The starting nanobody covers a patch of loops and strands on an IPExxxVDY family protein from a Bacteroidota bacterium.

Target: MRKTKFIVDHELEASVIGLVSTLKDYKLAWNINQVFKIDLFMQPELRIELVKDTDLSITNYLYSTEFQQIRLIKNKSNEANSGYLIPELVNFDFFIMISGENDLSSDDPVFDKMHTIKGINYFQLIDVSKLKSKDNFIF

Starting binder: QVQLQESGGGLVQAGGSLRLSCKASGIIFSLYVMTWYRQAPGKERELVALIATDGYELTVDSVKGRFTISRDNVQNTVYLEMNNLKPEDTAVYYCNAVDPELGLEYWGQGTQVTVSS

Here is the predicted structure of the unmutated complex.
């Protein structure tokens, strides 16, 4: 039996913020970088195999330190007719994932900074515990 | 032909309640994420609540605790129960349906909700 280091195989250990935005991913990443003083950098697309002959190809950005990872992830696949990373949440264009020492609540001061990011029409902390697709956040 | 038909809007006093309905025809309703949006005069259309195919629900923070989304897959209908209504809730409310597998999207024509102070 293969054991997973930590609980990563079975539990998402990150806070997830859903974003509604009409911006291109690179403009959104730049705006986030300016407000949070971080350096989200484009990564190779996430390739996720779903039901046969259906693959997701998902744009993502990463900023990583010794203590924290922050990702910007597009919800809709770049492949035509491939669907969504999180199909329950089709209305959210992007997610910010924050893992490491920073657990978030809905009144966390980070949300004050979020309100200053240009091009975010709406954002919300997502309760992932009830999402059936939550394992799609584990890369 | 696909139709989404909203009903249940109207004029209500602040603090009052309304129940919106959106009946779908021409789709396999159980395969669609159903969403309520609203648009106030001079503002962009904004998300209010969604209910996914598996029953996962989300309401936006500004209406959390006051609005409840639900669906009846037998009647092909999504509902929005709106309680403790405020003048800020005045808008045209739109029903939206998305098939997340195929990316098909449909909109209703909207129903007016007006909350008087």
């Amino acid at each position: 039996m293969r054991k997973t280091k930590f609980i990563v195989d079975h539990e998402l250990e990150a806070s997830v913020i859903g974003l509604v935005s009409t911006l291109k991913d690179y403009k959104l990443a730049w705006n986030i970088n300016q407000v949070f003083k971080i350096d989200l950098f484009m990564q190779p697309e996430l390739r996720i195999e779903l039901v046969k002959d259906t693959d997701l190809s998902i744009t993502n950005y990463l900023y990583s330190t010794e203590f924290q990872q922050i990702r910007l992830i597009k919800n809709k696949s770049n492949e035509a007719n491939s669907g969504y990373l999180i199909p329950e949440l089709v209305n959210f264009d992007f997610f910010i994932m924050i893992s490491g020492e920073n657990d978030l609540s809905s009144d966390d001061p980070v949300f004050d900074k979020m309100h200053t990011i240009k091009g975010i029409n709406y954002f919300q902390l997502i309760d992932v515990s009830k999402l059936k697709s939550k394992d799609n956040f584990i890369f | 032909q696909v139709q989404l038909q909203e009903s249940g809007g109207g004029l209500v006093q602040a603090g009052g309640s309304l129940r919106l309905s959106c009946k779908a025809s021409g789709i396999i309703f159980s395969l669609y994420v159903m969403t309520w949006y609203r648009q106030a005069p001079g503002k962009e259309r904004e998300l209010v609540a969604l209910i996914a195919t598996d029953g996962y629900e989300l309401t936006v923070d500004s209406v959390k605790g006051r609005f409840t989304i639900s669906r009846d897959n037998v009647q092909n209908t999504v509902y929005l129960e709106m309680n403790n209504l405020k003048p800020e809730d005045t808008a045209v409310y739109y029903c939206n349906a998305v098939d997340p597998e195929l990316g098909l999207e449909y909109w209703g024509q909207g129903t007016q909700v007006t909350v008087s102070s």

The patch includes the target's P87–F92 loop, strand residues N121, Y122 and Q124, and loop residues between D127 and K132. Numbering is sequential along each chain, without an antibody scheme. All structures and outcomes here are model predictions, not experimental results. Replacements are always in the binder, and each design is compared with the baseline, the best design so far.

## Positions 56 and 96

Y56, in CDR2, packs against target E88, L89, K130 and L131 and hydrogen-bonds to D127's backbone, while N96 grazes target N91. If built, would Y56->S with N96->S beat the baseline?

Probably not; it is predicted to fall far short. No reliable pose emerges. Losing the ring is a plausible cause, though the replacements are not separated.

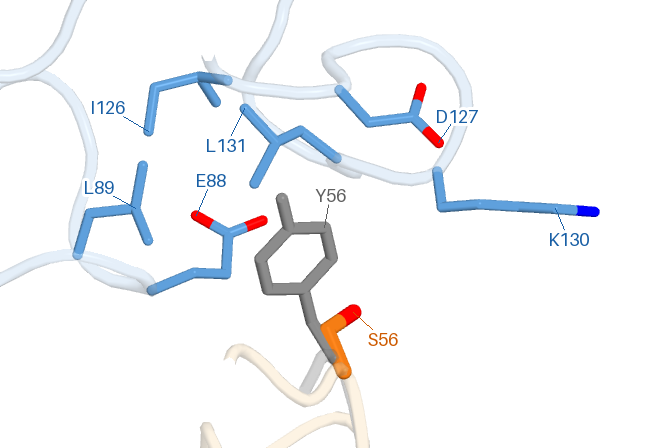
Y56->S overlaid on the baseline pose near E88, L89 and L131, with the old side chain gray, the new orange and target residues blue. The close-ups each come from a single predicted structure, whose polar contacts are dashed; some don't hold up in repeat predictions, and the text doesn't count them.

## Positions 54 and 58

D54 touches target K132 and sits near the like-charged E88; L58 rests on target F92 and Q124. Are D54->N and L58->G likely to hurt the interaction?

Yes, badly, according to the model, which cannot place the binder confidently. Glycine removes a hydrophobic contact and may loosen CDR2, but either replacement could be responsible.

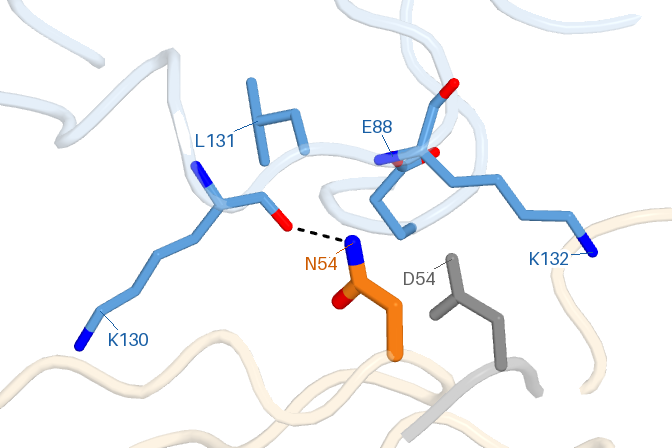
D54->N near target E88 and K132.

## Position 50

L50 packs against target L89 and N91. Does L50->K improve or worsen binding?

It greatly worsens predicted binding, leaving no dependable pose. Lysine probably brings a charge into a snug spot suited to a compact hydrocarbon.

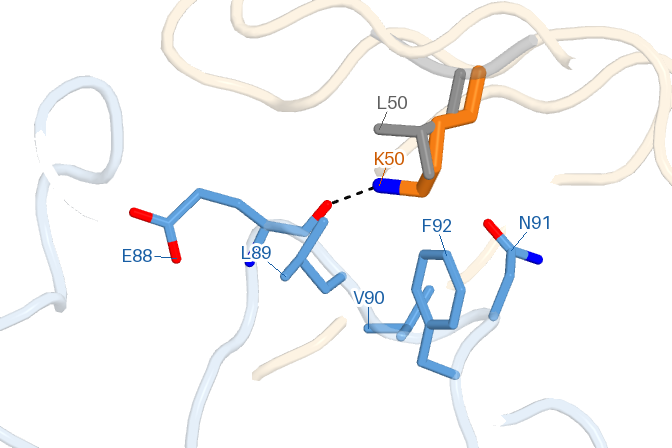
L50->K near target L89, N91 and F92.

## Positions 35 and 56

T35 hydrogen-bonds to target N91, and Y56 lies against E88, L89, K130 and L131. Do T35->H and Y56->Q leave binding better or worse?

Far worse, by prediction, with no convincing pose. Histidine may crowd N91, and glutamine lacks tyrosine's broad face; their effects cannot be told apart.

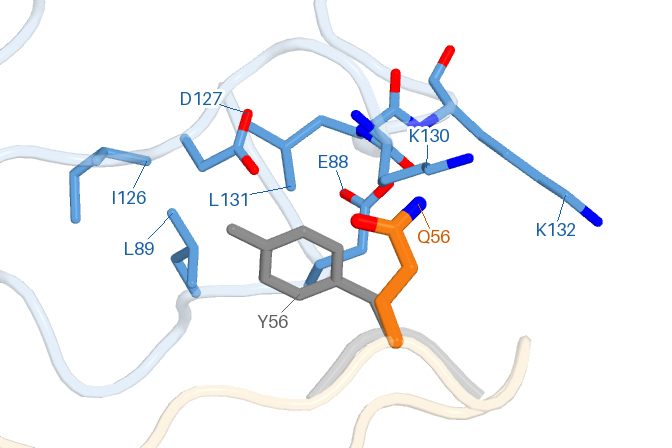
Y56->Q overlaid on the baseline pose near target E88, L89 and L131.

## Position 54

D54 lies against target K132, with its negative charge close to E88. Does D54->T leave the target more firmly bound?

Yes, more firmly in the prediction, and this becomes the baseline. T54 packs against both E88 and K132. A small, neutral, polar side chain likely relieves the repulsion while preserving contact.

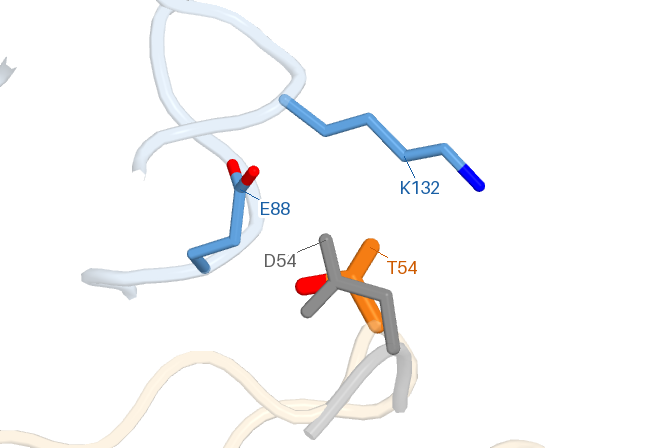
D54->T near target E88 and K132.

## Position 56

Y56 reaches from target E88 and L89 across to D127, K130 and L131. Would a Y56->E variant outdo the baseline?

Probably not; predicted binding falls steeply, with no trustworthy pose. This lone replacement shows that the position matters. Glutamate gives up aromatic packing and may also be repelled by E88 and D127.

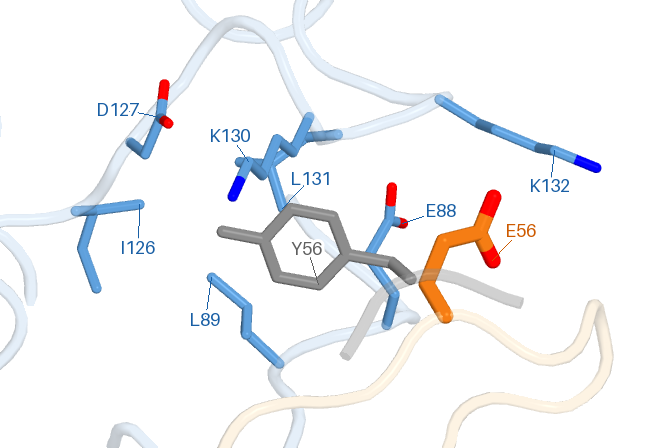
Y56->E near target E88, L89, D127 and L131.

## Position 54

T54 touches target E88 and K132. Is T54->V likely to harm the interaction?

Yes, the computed harm is large. Valine keeps the K132 contact but loses E88. Since the side chains have nearly the same shape, threonine's hydroxyl may suit these charged neighbours, though the contacts hardly explain so large a drop.

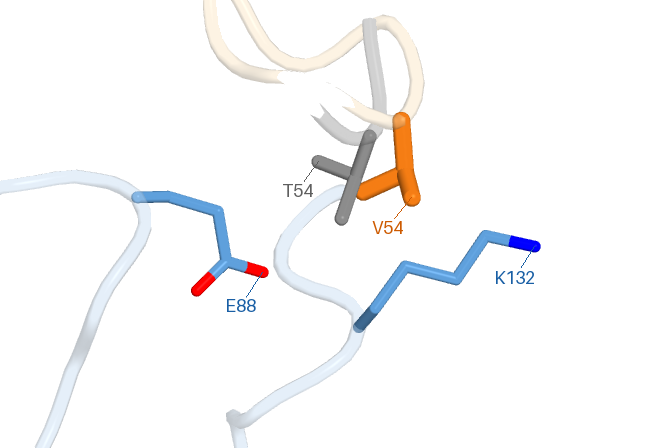
T54->V near target E88 and K132.

## Positions 28 and 103

Neither I28 in CDR1 nor G103 in CDR3 steadily touches the target. Do I28->T and G103->D improve or worsen binding?

They improve predicted binding, and both enter the baseline. D103 forms a salt bridge with target K76 and a hydrogen bond to Y84, which the binder's P100 now also touches. T28 makes no steady contact. The wider interface is a plausible reason, but neither replacement is tested alone.

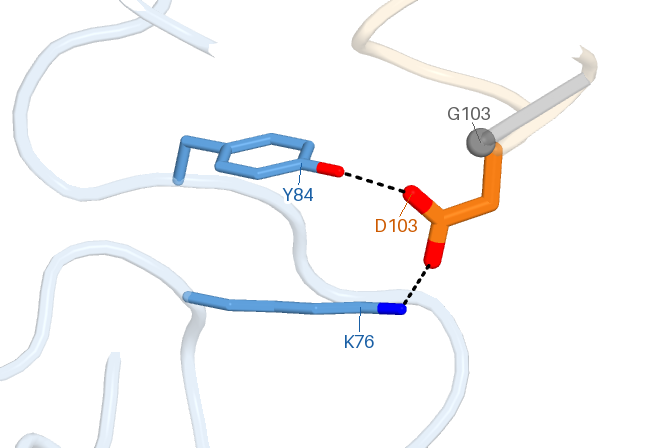
G103->D near target K76 and Y84.

## Position 52

A52 sits against target E88. Does A52->R leave binding better or worse?

Much worse, the model predicts, and it finds no credible pose. Arginine could in principle pair with E88, but it is probably too bulky for the space alanine occupies.

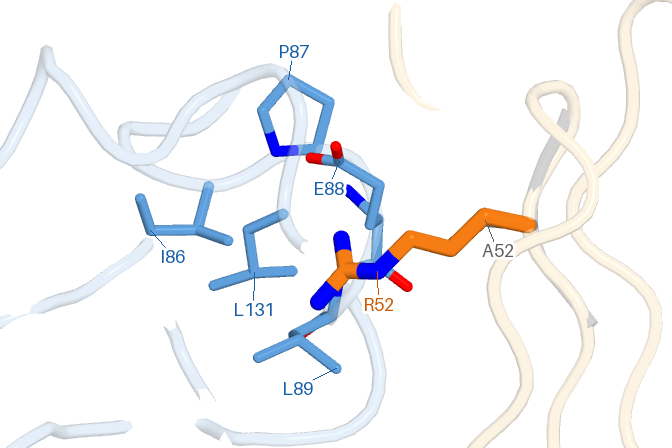
A52->R overlaid on the baseline pose near target P87, E88 and L89.

## Positions 54 and 98

T54 contacts target E88 and K132, and V98 contacts V90. With T54->R and V98->I, is the target held more firmly?

No, less firmly in the prediction. I98 still meets V90, but R54 retains only K132, and the binder's L47 loses target N91. Like charges at R54 and K132 may contribute, as may isoleucine's extra bulk.

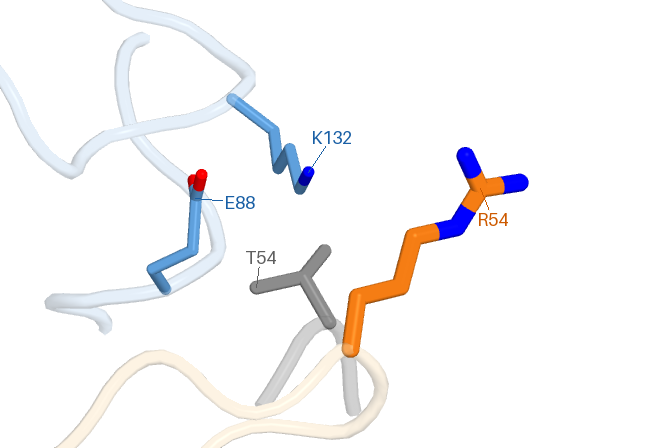
T54->R near target E88 and K132.

## Position 56

Y56 combines packing around target L89 and L131 with a hydrogen bond to D127's backbone. If made, would Y56->H beat the baseline?

Probably not; it is expected to trail far behind, without a reliable pose. Histidine's smaller, more polar ring probably cannot reproduce tyrosine's packing and reach.

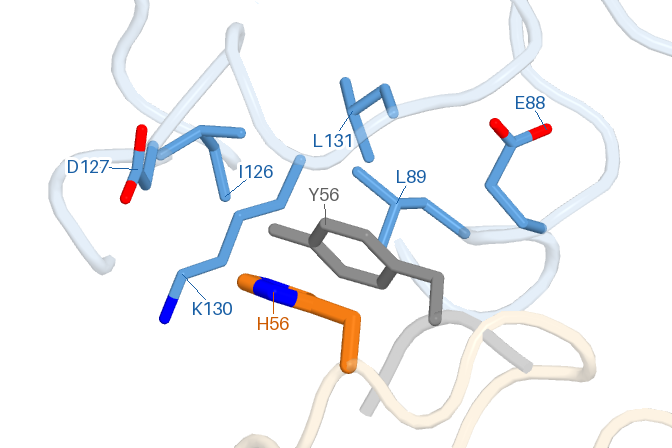
Y56->H near target L89, D127 and L131.

## Position 103

D103 pairs with target K76 and hydrogen-bonds to Y84. Is D103->N likely to hurt the interaction?

No, predicted binding stays about the same, and the baseline keeps D103. Asparagine loses the salt bridge but retains the Y84 bond, suggesting that the charge is dispensable.

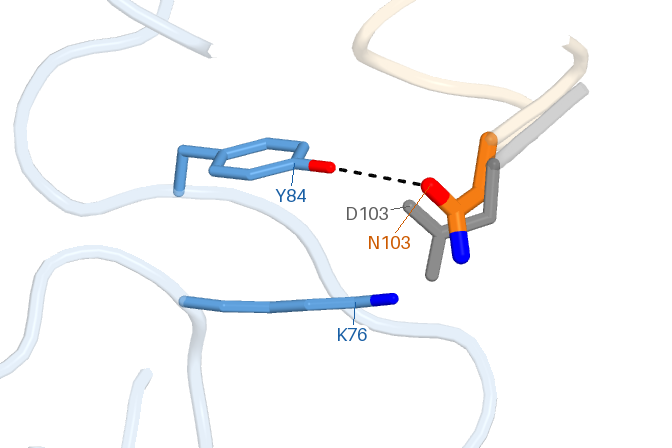
D103->N near target K76 and Y84.

## Positions 52 and 56

A52 and Y56 both touch target E88, and Y56 extends to L89, D127, K130 and L131. Do A52->H and Y56->G improve or worsen binding?

They worsen it sharply in the model, and the binder adopts a different pose. H52 hydrogen-bonds to target Y84 and V90's backbone and packs against V90 and N91, while G56 only brushes N91. These contacts apparently cannot make up for the original arrangement.

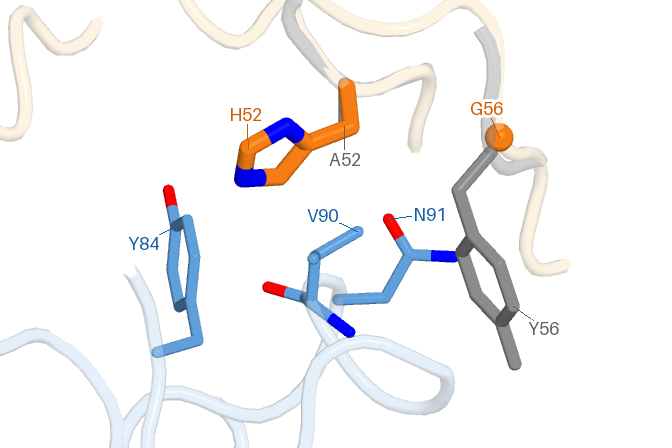
Y56->G and A52->H near target Y84, V90 and N91, with the earlier binder overlaid on this design's pose.

## Position 50

L50 nestles against target L89 and N91. Is binding better or worse with L50->Y?

Far worse, as computed, and no pose is convincing. Tyrosine's large ring probably overfills the space.

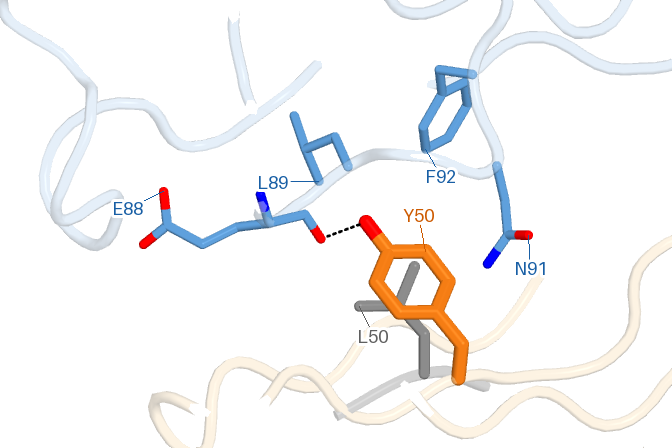
L50->Y near target L89, N91 and F92.

## Position 33

V33, in CDR1, packs against target V90. Does V33->N hold the target more firmly?

Yes, the predicted hold is firmer, and N33 joins the baseline. It trades the V90 contact for a hydrogen bond to P87's backbone, probably satisfying an available carbonyl. The binder's D103 also takes over from P100 in packing against target Y84.

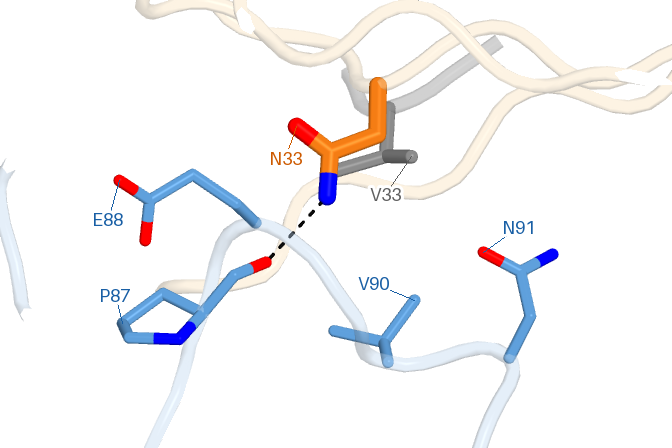
V33->N near target P87 and V90.

## Position 50

L50 touches target L89 and N91. Would an L50->I variant surpass the baseline?

Probably not; they are predicted to be about even, so L50 stays. Isoleucine keeps N91 and exchanges L89 for F92. Unlike lysine or tyrosine, it preserves leucine's size and hydrophobicity, which likely explains the tolerance.

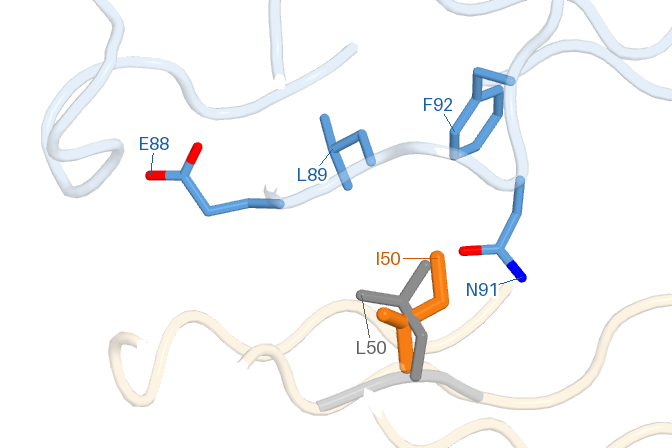
L50->I near target L89, N91 and F92.

## What the target wants

The best design carries I28->T, V33->N, D54->T and G103->D. It has a confidently modelled interface and is predicted to bind far better than the start.

Best design: QVQLQESGGGLVQAGGSLRLSCKASGITFSLYNMTWYRQAPGKERELVALIATTGYELTVDSVKGRFTISRDNVQNTVYLEMNNLKPEDTAVYYCNAVDPELDLEYWGQGTQVTVSS

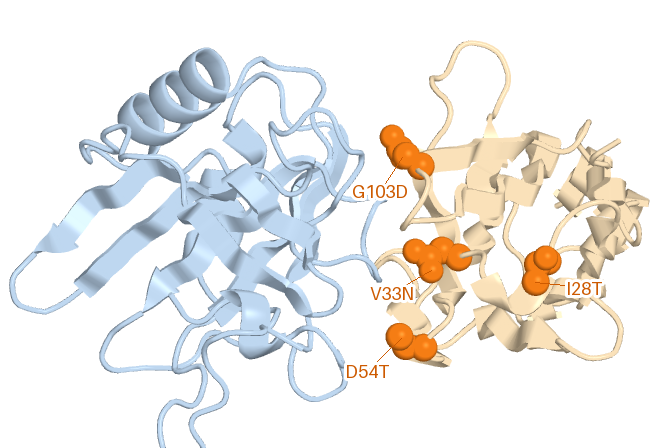
The whole final complex, with the target pale blue, the binder pale orange and side chains differing from the start as orange spheres.

The predictions favor a closely fitted CDR2: tyrosine at binder position 56, leucine or isoleucine at 50, alanine at 52, and threonine at 54 between target E88 and K132. They also favor asparagine at 33 for the target's P87 backbone, and accept aspartate or asparagine at 103 for Y84.

The binder's T35 and Y37 hydrogen-bond to target N91, L47 and L58 cover F92, V98 meets V90, and positions 59–61 engage Y122 and Q124, though none is tested alone.

The predictions argue against replacing Y56 with smaller or charged residues, putting charge or an aromatic ring at 50, enlarging 52, or using aspartate or valine at 54.